The surface this nanobody covers is largely hydrophobic: one face of a helix with an aspartate at its edge, some neighbouring strand and loop side chains, and the tail of the chain. It belongs to a PemK/MazF family toxin from a type II toxin-antitoxin system of Micrococcaceae. All structures and binding effects here are model predictions, not experimental findings.

Target: MPPEQNRTTHPRRPVVVLTGDHKNDDSDWPIVVVCPVSSGAQVSEYDVRIPANTGGLSSKGWARVCLIQPLDKAFLDDRIGQLEANMVDQLMANYLGYLGAI

Starting nanobody: QVQLQESGGGLVQPGGSLRLSCAASGSTDGIFAMGWYRQDPGKGRELVALIFRGGFTIYAGSVKGRFTISRDNAKNTVYLEMSSLKPEDTAVYYCNAGRLLLSGGFEEFWGQGTQVTVSS

Structure prediction before any mutation:
């Protein structure tokens, strides 16, 4: 990507990768779908709380479901942990609610 | 793409039980949830139950405690065990699957529907 269009002016931020291992591990496939995680207060009813010391986070965070988005794999850094399947499911259930499917 | 094959509907008396099945075939990568909706004539489809890839379940309030959704990972199949059936459970039941799109949205797939009739 061009350097100015690929600015990383923000601090490094954790994300939950939602795409399956098949797409994630495919070197010919450049995109994953992610849910950003940030600290602070709940902003949306769809935010999912991630407790401290969960998924590689030292402090509590919020999975910001309304910001689920595709991301170029080149922007991903190290894997810092793994969320339990039920938490990922809750994240996806909230996303369906946000999108009006349920 | 994804094909959903439903079975198990039929006629049953009030208080009876039925088991619905839905098998998914085709390109099932990315399916994150499967389940059932139902529809009365002249009305929209309403959610009955969903089960997510990790086992999390959602039920409509009207069926909670009477219906149980489950998944057989080996067969790529979900089941709806319906008990204590009431005349108001009469509907066409549609299997549904949701797949995550690379755009961040989702794609839905629907079965053809199976009739459940609860009457004496």

Numbering is sequential along each chain, not by an antibody scheme. At the start, the binder's Phe32, Phe52 and Phe56 lie against the target helix, while the backbone of residues 54 to 56 hydrogen bonds to target Asp89. CDR3 spreads across the adjoining surface.

## F32N in CDR1

Does F32N reduce the binder's predicted affinity for the target? Yes, sharply. Phe32 rests on Met92 and Leu96 of the target helix, and with asparagine there the model cannot place the binder reliably. A short, polar amide is probably a poor substitute for a ring covering two greasy side chains.

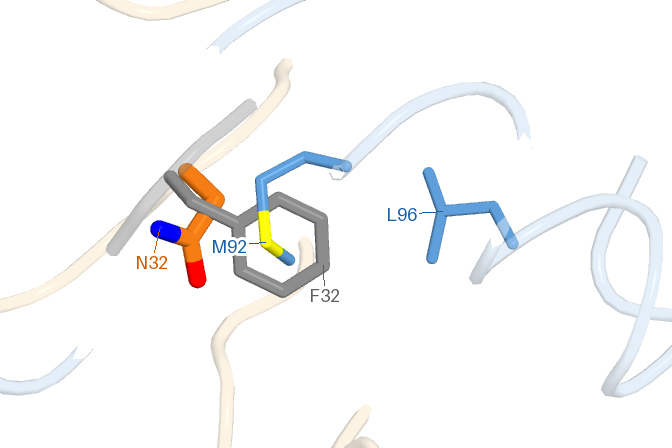
F32N beside target Met92 and Leu96, with the old side chain in gray, the new one in orange and target residues in blue. Throughout, dashed lines are the polar contacts of just the one model drawn; the text follows the consensus of the predictions, so the two can differ.

## F52Y and R53Y in CDR2

Would the binder bind better or worse after F52Y and R53Y? Much worse, the model predicts. Phe52 lies across target Asp89, Met92, Ala93 and Leu96, while Arg53 only grazes Asp89. The mutant has no dependable binding position. Burying a new hydroxyl at 52 could be costly, but the swaps cannot be judged separately.

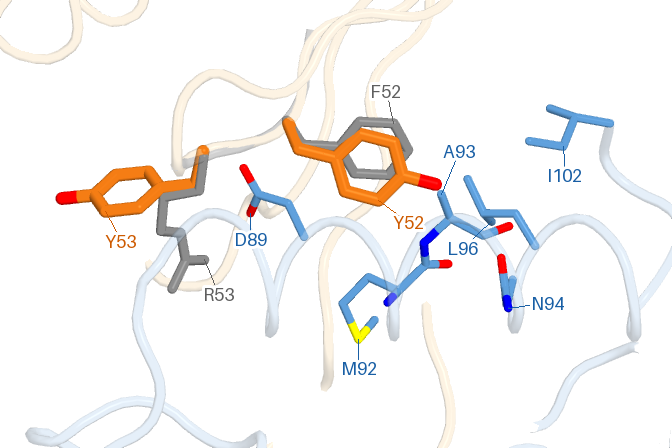
F52Y and R53Y laid onto the earlier design's pose, near target Asp89, Met92, Ala93 and Leu96.

## E108Q in CDR3

Say we engineer E108Q into the binder: gain, loss, or no real change in binding? A predicted gain. The swap removes a negative charge while keeping nearly the same shape. Neither side chain holds a lasting contact with the target, so contacts do not explain the result. This becomes the best design so far, and Gln108 carries forward.

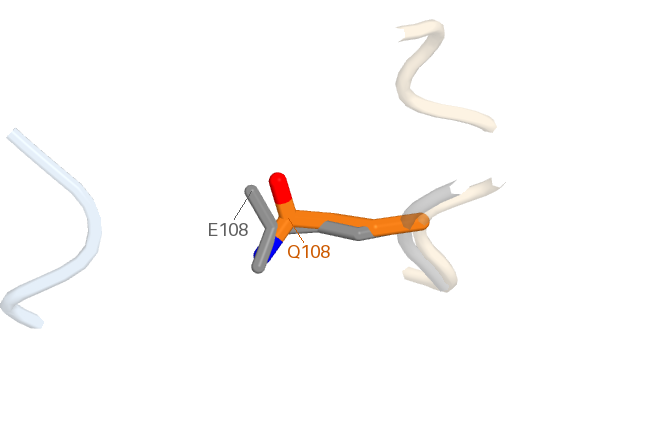
E108Q, with no target residue close enough to draw.

## L102V in CDR3

Does L102V weaken binding? No, predicted binding looks about the same. Leucine and the shorter valine both lean on target Trp29, suggesting that this contact does not need leucine's full reach. The binder keeps Leu102.

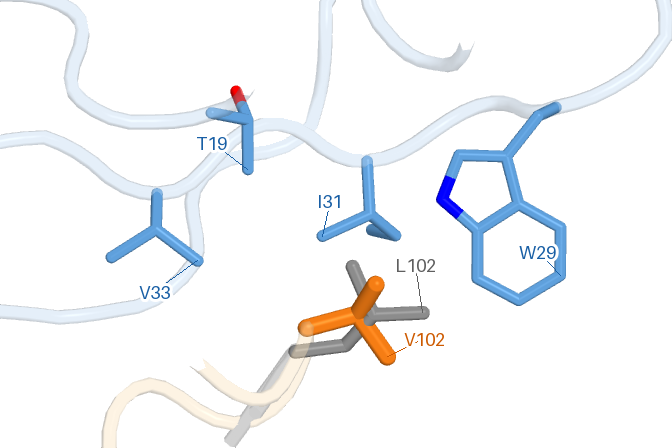
L102V with target Thr19, Trp29, Ile31 and Val33.

## D29E and G104D

Do D29E and G104D together reduce affinity? Yes, they are predicted to. In CDR1, Asp29 only brushes target His22 and Lys23, whereas the longer glutamate lies against both and hydrogen bonds to His22. The binder's Leu102 also picks up target Ile31 and Val33.

In CDR3, however, Gly104's backbone hydrogen bond to target Tyr95 disappears, and Asp104 finds no steady partner. That loss may outweigh the additions, and both swaps are dropped.

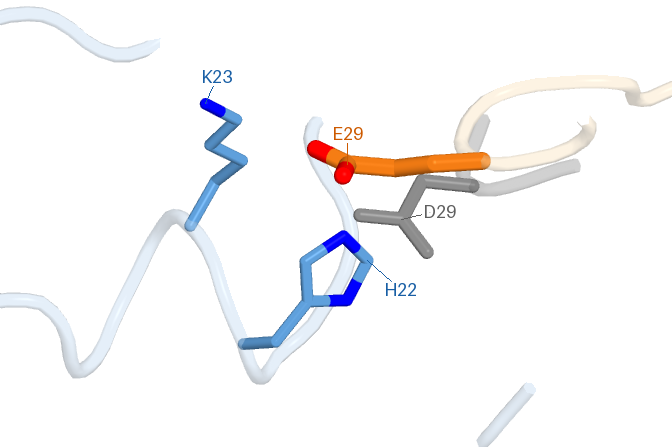
D29E beside target His22 and Lys23.

## D29M and F106A

Is binding better or worse with D29M and F106A? Worse, according to the model. The binder's Met29 settles against target His22. Phe106 covers target Leu96, Leu99 and Ala101, but alanine hardly reaches the two leucines.

The hydrogen bond to target Tyr95 also shifts from the binder's Gly104 to Gly105, and Leu100 gains contact with that tyrosine. Lost hydrophobic cover at 106 is a plausible cause, though it is not tested alone. Neither swap stays.

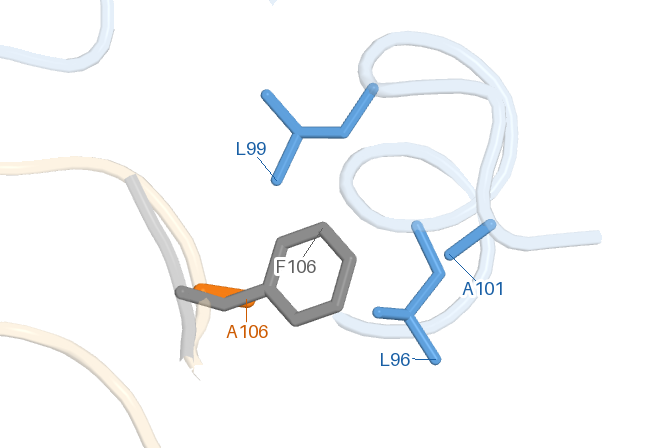
F106A with target Leu96, Leu99 and Ala101.

## F56Y in CDR2

Suppose we put in F56Y: gain, loss, or no real change? No real change is predicted. Tyrosine preserves the backbone hydrogen bond to target Asp89 and the packing against Asp89 and Ala93, and it adds contact with Gln90. This more polar edge of the site seems to accommodate a hydroxyl without rewarding it. Phe56 remains.

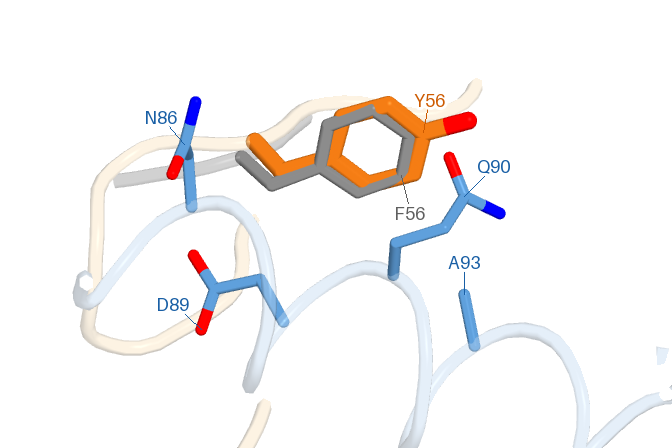
F56Y with target Asn86, Asp89, Gln90 and Ala93.

## S103L and G104E in CDR3

Do S103L and G104E weaken binding? Yes, in the model they do. Ser103's faint touch on target Pro70 and Gly104's hydrogen bond to target Tyr95 both go, and neither new residue makes steady contact. The binder's Leu100 also leaves target Leu18 and Val33, although Leu102 gains Ile31.

As with aspartate, an acidic side chain at 104 may unseat the loop from this nonpolar surface. The pair is set aside.

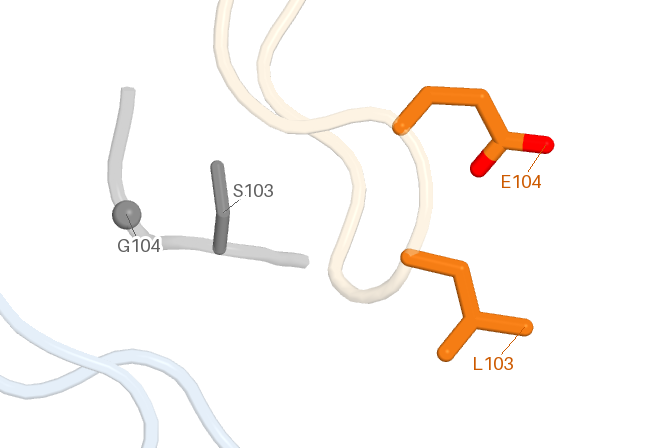
S103L and G104E, with the old binder laid onto the new pose and no target residue close enough to draw.

## F52M and G104V

Does combining F52M with G104V lower affinity? Yes, the predicted drop is large. Met52 touches the same target residues as phenylalanine, though a flexible chain may fit them less snugly than a flat ring.

Val104 loses the hydrogen bond to target Tyr95, perhaps because its branched side chain restricts the backbone, and Leu100 loses target Val33. New contacts from the binder's Asp29 to target Lys23 and from Leu102 to target Val32 do not appear to compensate. Either swap could be responsible, and neither is kept.

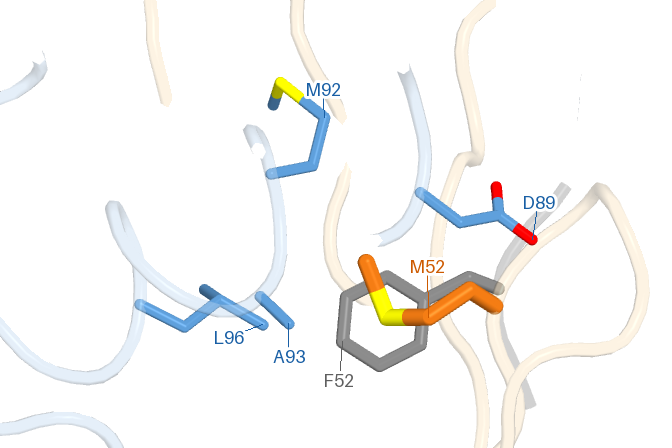
F52M against target Asp89, Met92, Ala93 and Leu96.

## F52W and L101P

Would the binder do better or worse with F52W and L101P? Far worse, by prediction. No reliable complex emerges, so there are no new contacts to read. Tryptophan may be too bulky for Phe52's place on the helix. Leu101 only skims target Val33, but proline there could reshape CDR3. The best design so far is unchanged.

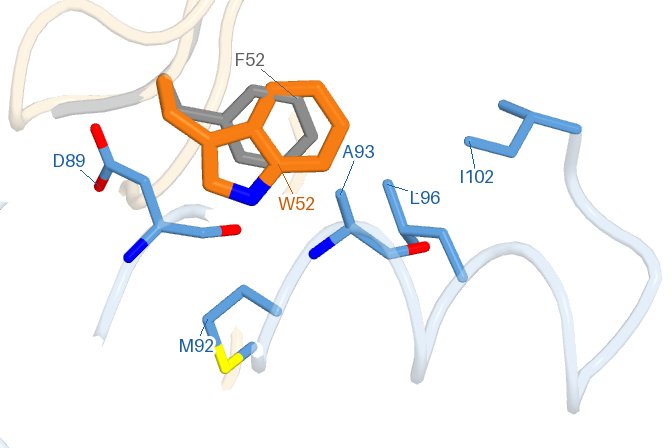
F52W laid onto the earlier design's pose, near target Asp89, Met92, Ala93, Leu96 and Ile102.

## R53Q in CDR2

Say we introduce R53Q: does binding gain, lose, or hold steady? It is expected to hold steady. Arg53 makes only glancing contact with target Leu18 and Asp89, and glutamine still grazes Asp89. The positive charge apparently contributes little despite the nearby acid. Arg53 stays.

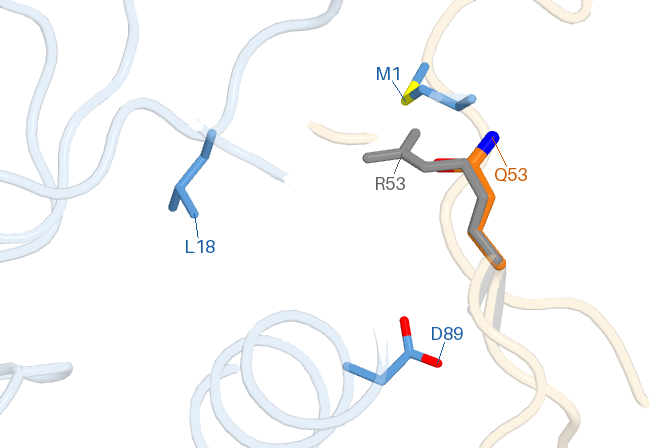
R53Q with target Met1, Leu18 and Asp89.

## D29W and L100Q

Do D29W and L100Q weaken the interaction? Yes, computed binding falls. Tryptophan at binder position 29 rests on target Lys23, which aspartate only brushes. Gln100 retains leucine's contacts with target Leu18 and Val33, and Gly105 adds a backbone hydrogen bond to target Tyr95.

A polar amide against hydrophobic residues may pay a price for shedding water, though the tryptophan could also be at fault. Both swaps are left behind.

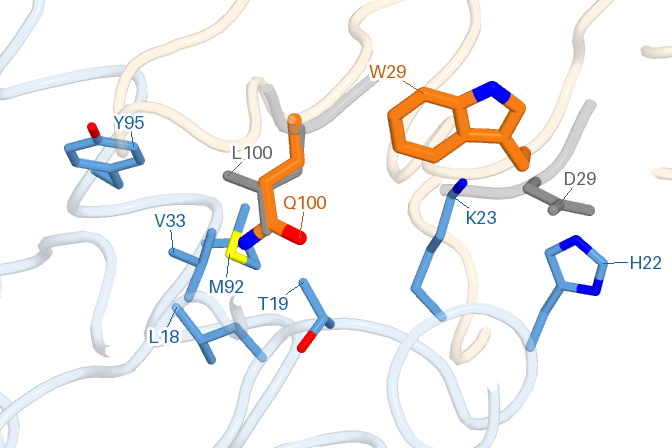
D29W and L100Q with target residues including Leu18, His22, Lys23 and Val33.

## G104A and F106V in CDR3

Do G104A and F106V reduce the binder's affinity? No, they raise its predicted affinity. Ala104 keeps glycine's backbone hydrogen bond to target Tyr95 and adds packing against Ile68 and Gln69. Val106 gives up target Ala101, holds Leu96 and Leu99, and gains Tyr95. The binder's Leu100 now reaches target Met92 too.

A methyl group at 104 seems to fit where larger side chains do not, while valine at 106 keeps hydrophobic cover that alanine cannot supply. The credit belongs to the pair, and both join Gln108 in the best design so far.

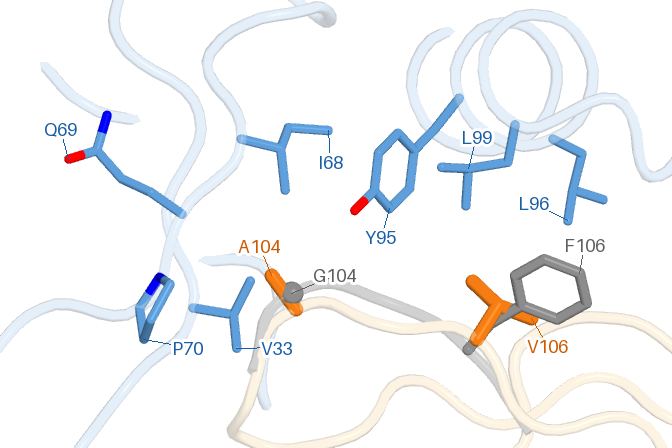
G104A and F106V with target residues including Ile68, Gln69, Tyr95, Leu96 and Leu99.

## A33V and L102P

Would binding be better or worse after A33V and L102P? Better, the model says. In CDR1, Ala33 has no steady target contact, and valine just reaches target Leu96. Pro102 sits against target Trp29, as leucine does.

The contacts change too little to explain the gain. Proline may stiffen CDR3 in a useful shape, or valine may improve local packing. Both swaps carry forward.

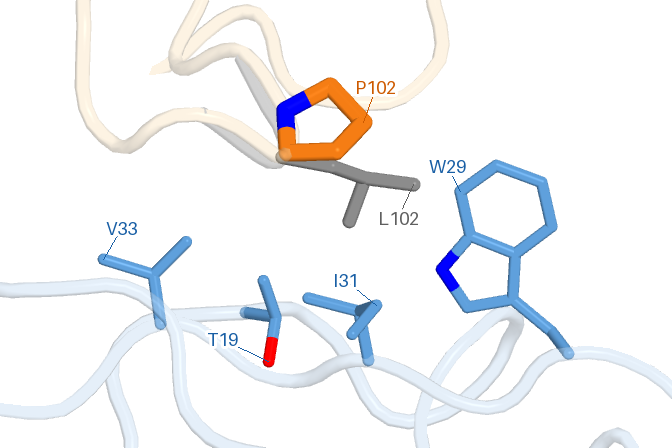
L102P with target Thr19, Trp29, Ile31 and Val33.

## L50Q in CDR2

Suppose we build in L50Q: gain, loss, or no real change? A large predicted loss. Leu50 lies against Ile102 at the end of the target chain, and with glutamine the binder has no convincing placement. The spot probably needs a nonpolar side chain, whether to meet the target or to support the binder's own loops. Leu50 stays.

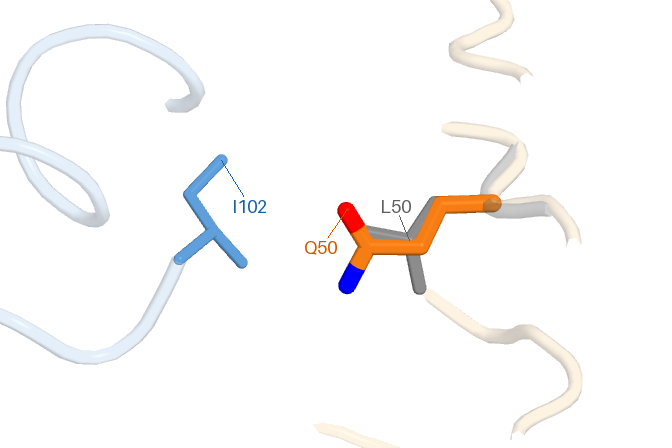
L50Q laid onto the earlier design's pose, beside target Ile102.

## L100Y in CDR3

Does L100Y weaken binding? Yes, severely in the prediction. Leu100 nestles among target Leu18, Val33 and Met92, and the tyrosine mutant yields no trustworthy complex. A long, rigid ring with a polar tip may simply not fit there, so Leu100 is retained.

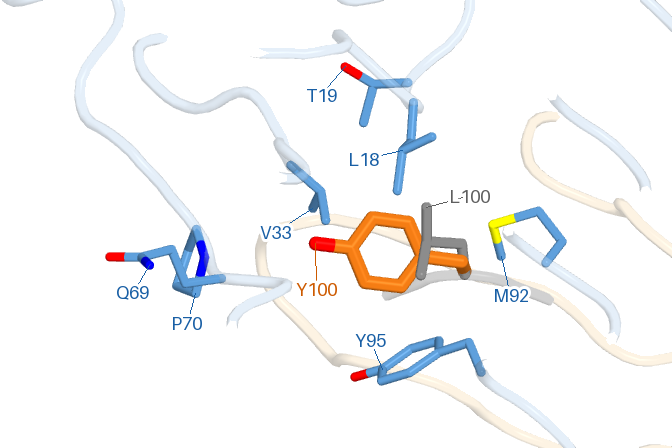
L100Y laid onto the earlier design's pose, among target residues including Leu18, Val33, Met92 and Tyr95.

## What this target wants

The best design overall carries A33V, L102P, G104A, F106V and E108Q. It is predicted to bind far better than the start, with a confidently modelled interface.

Final nanobody: QVQLQESGGGLVQPGGSLRLSCAASGSTDGIFVMGWYRQDPGKGRELVALIFRGGFTIYAGSVKGRFTISRDNAKNTVYLEMSSLKPEDTAVYYCNAGRLLPSAGVEQFWGQGTQVTVSS

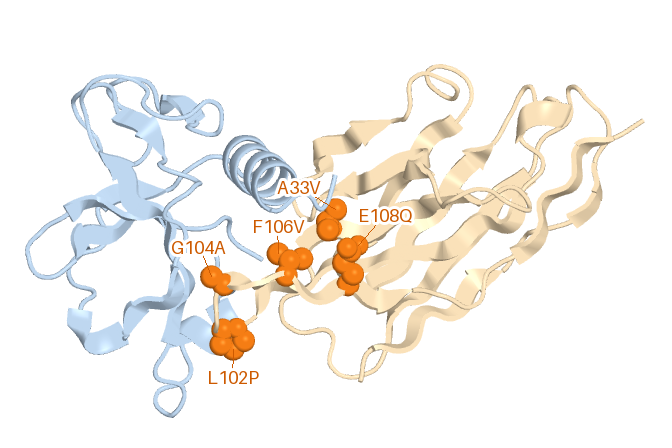
The whole final complex, with the target in pale blue, the binder in pale orange and side chains that differ from the start as orange spheres.

The predictions favor a hydrophobic binding face with carefully sized side chains. On the binder, that means phenylalanines at 32 and 52 over target Met92 and Leu96, leucine at 50 against the target's tail, and leucine at 100 among target Leu18, Val33 and Met92. Backbone hydrogen bonds tie CDR2 to target Asp89 and CDR3 to target Tyr95.

In CDR3, the model prefers alanine at 104 paired with valine at 106, proline at 102 alongside CDR1's Val33, and glutamine over glutamate at 108. It tolerates glutamine at 53 and tyrosine at 56.

The clearest things to avoid are polar amides at 32 and 50 and tyrosine at 100. With less certainty, since these swaps come in pairs, the predictions also disfavor replacing Phe52, putting glutamine at 100, trimming 106 to alanine, or placing an acidic or branched side chain at 104.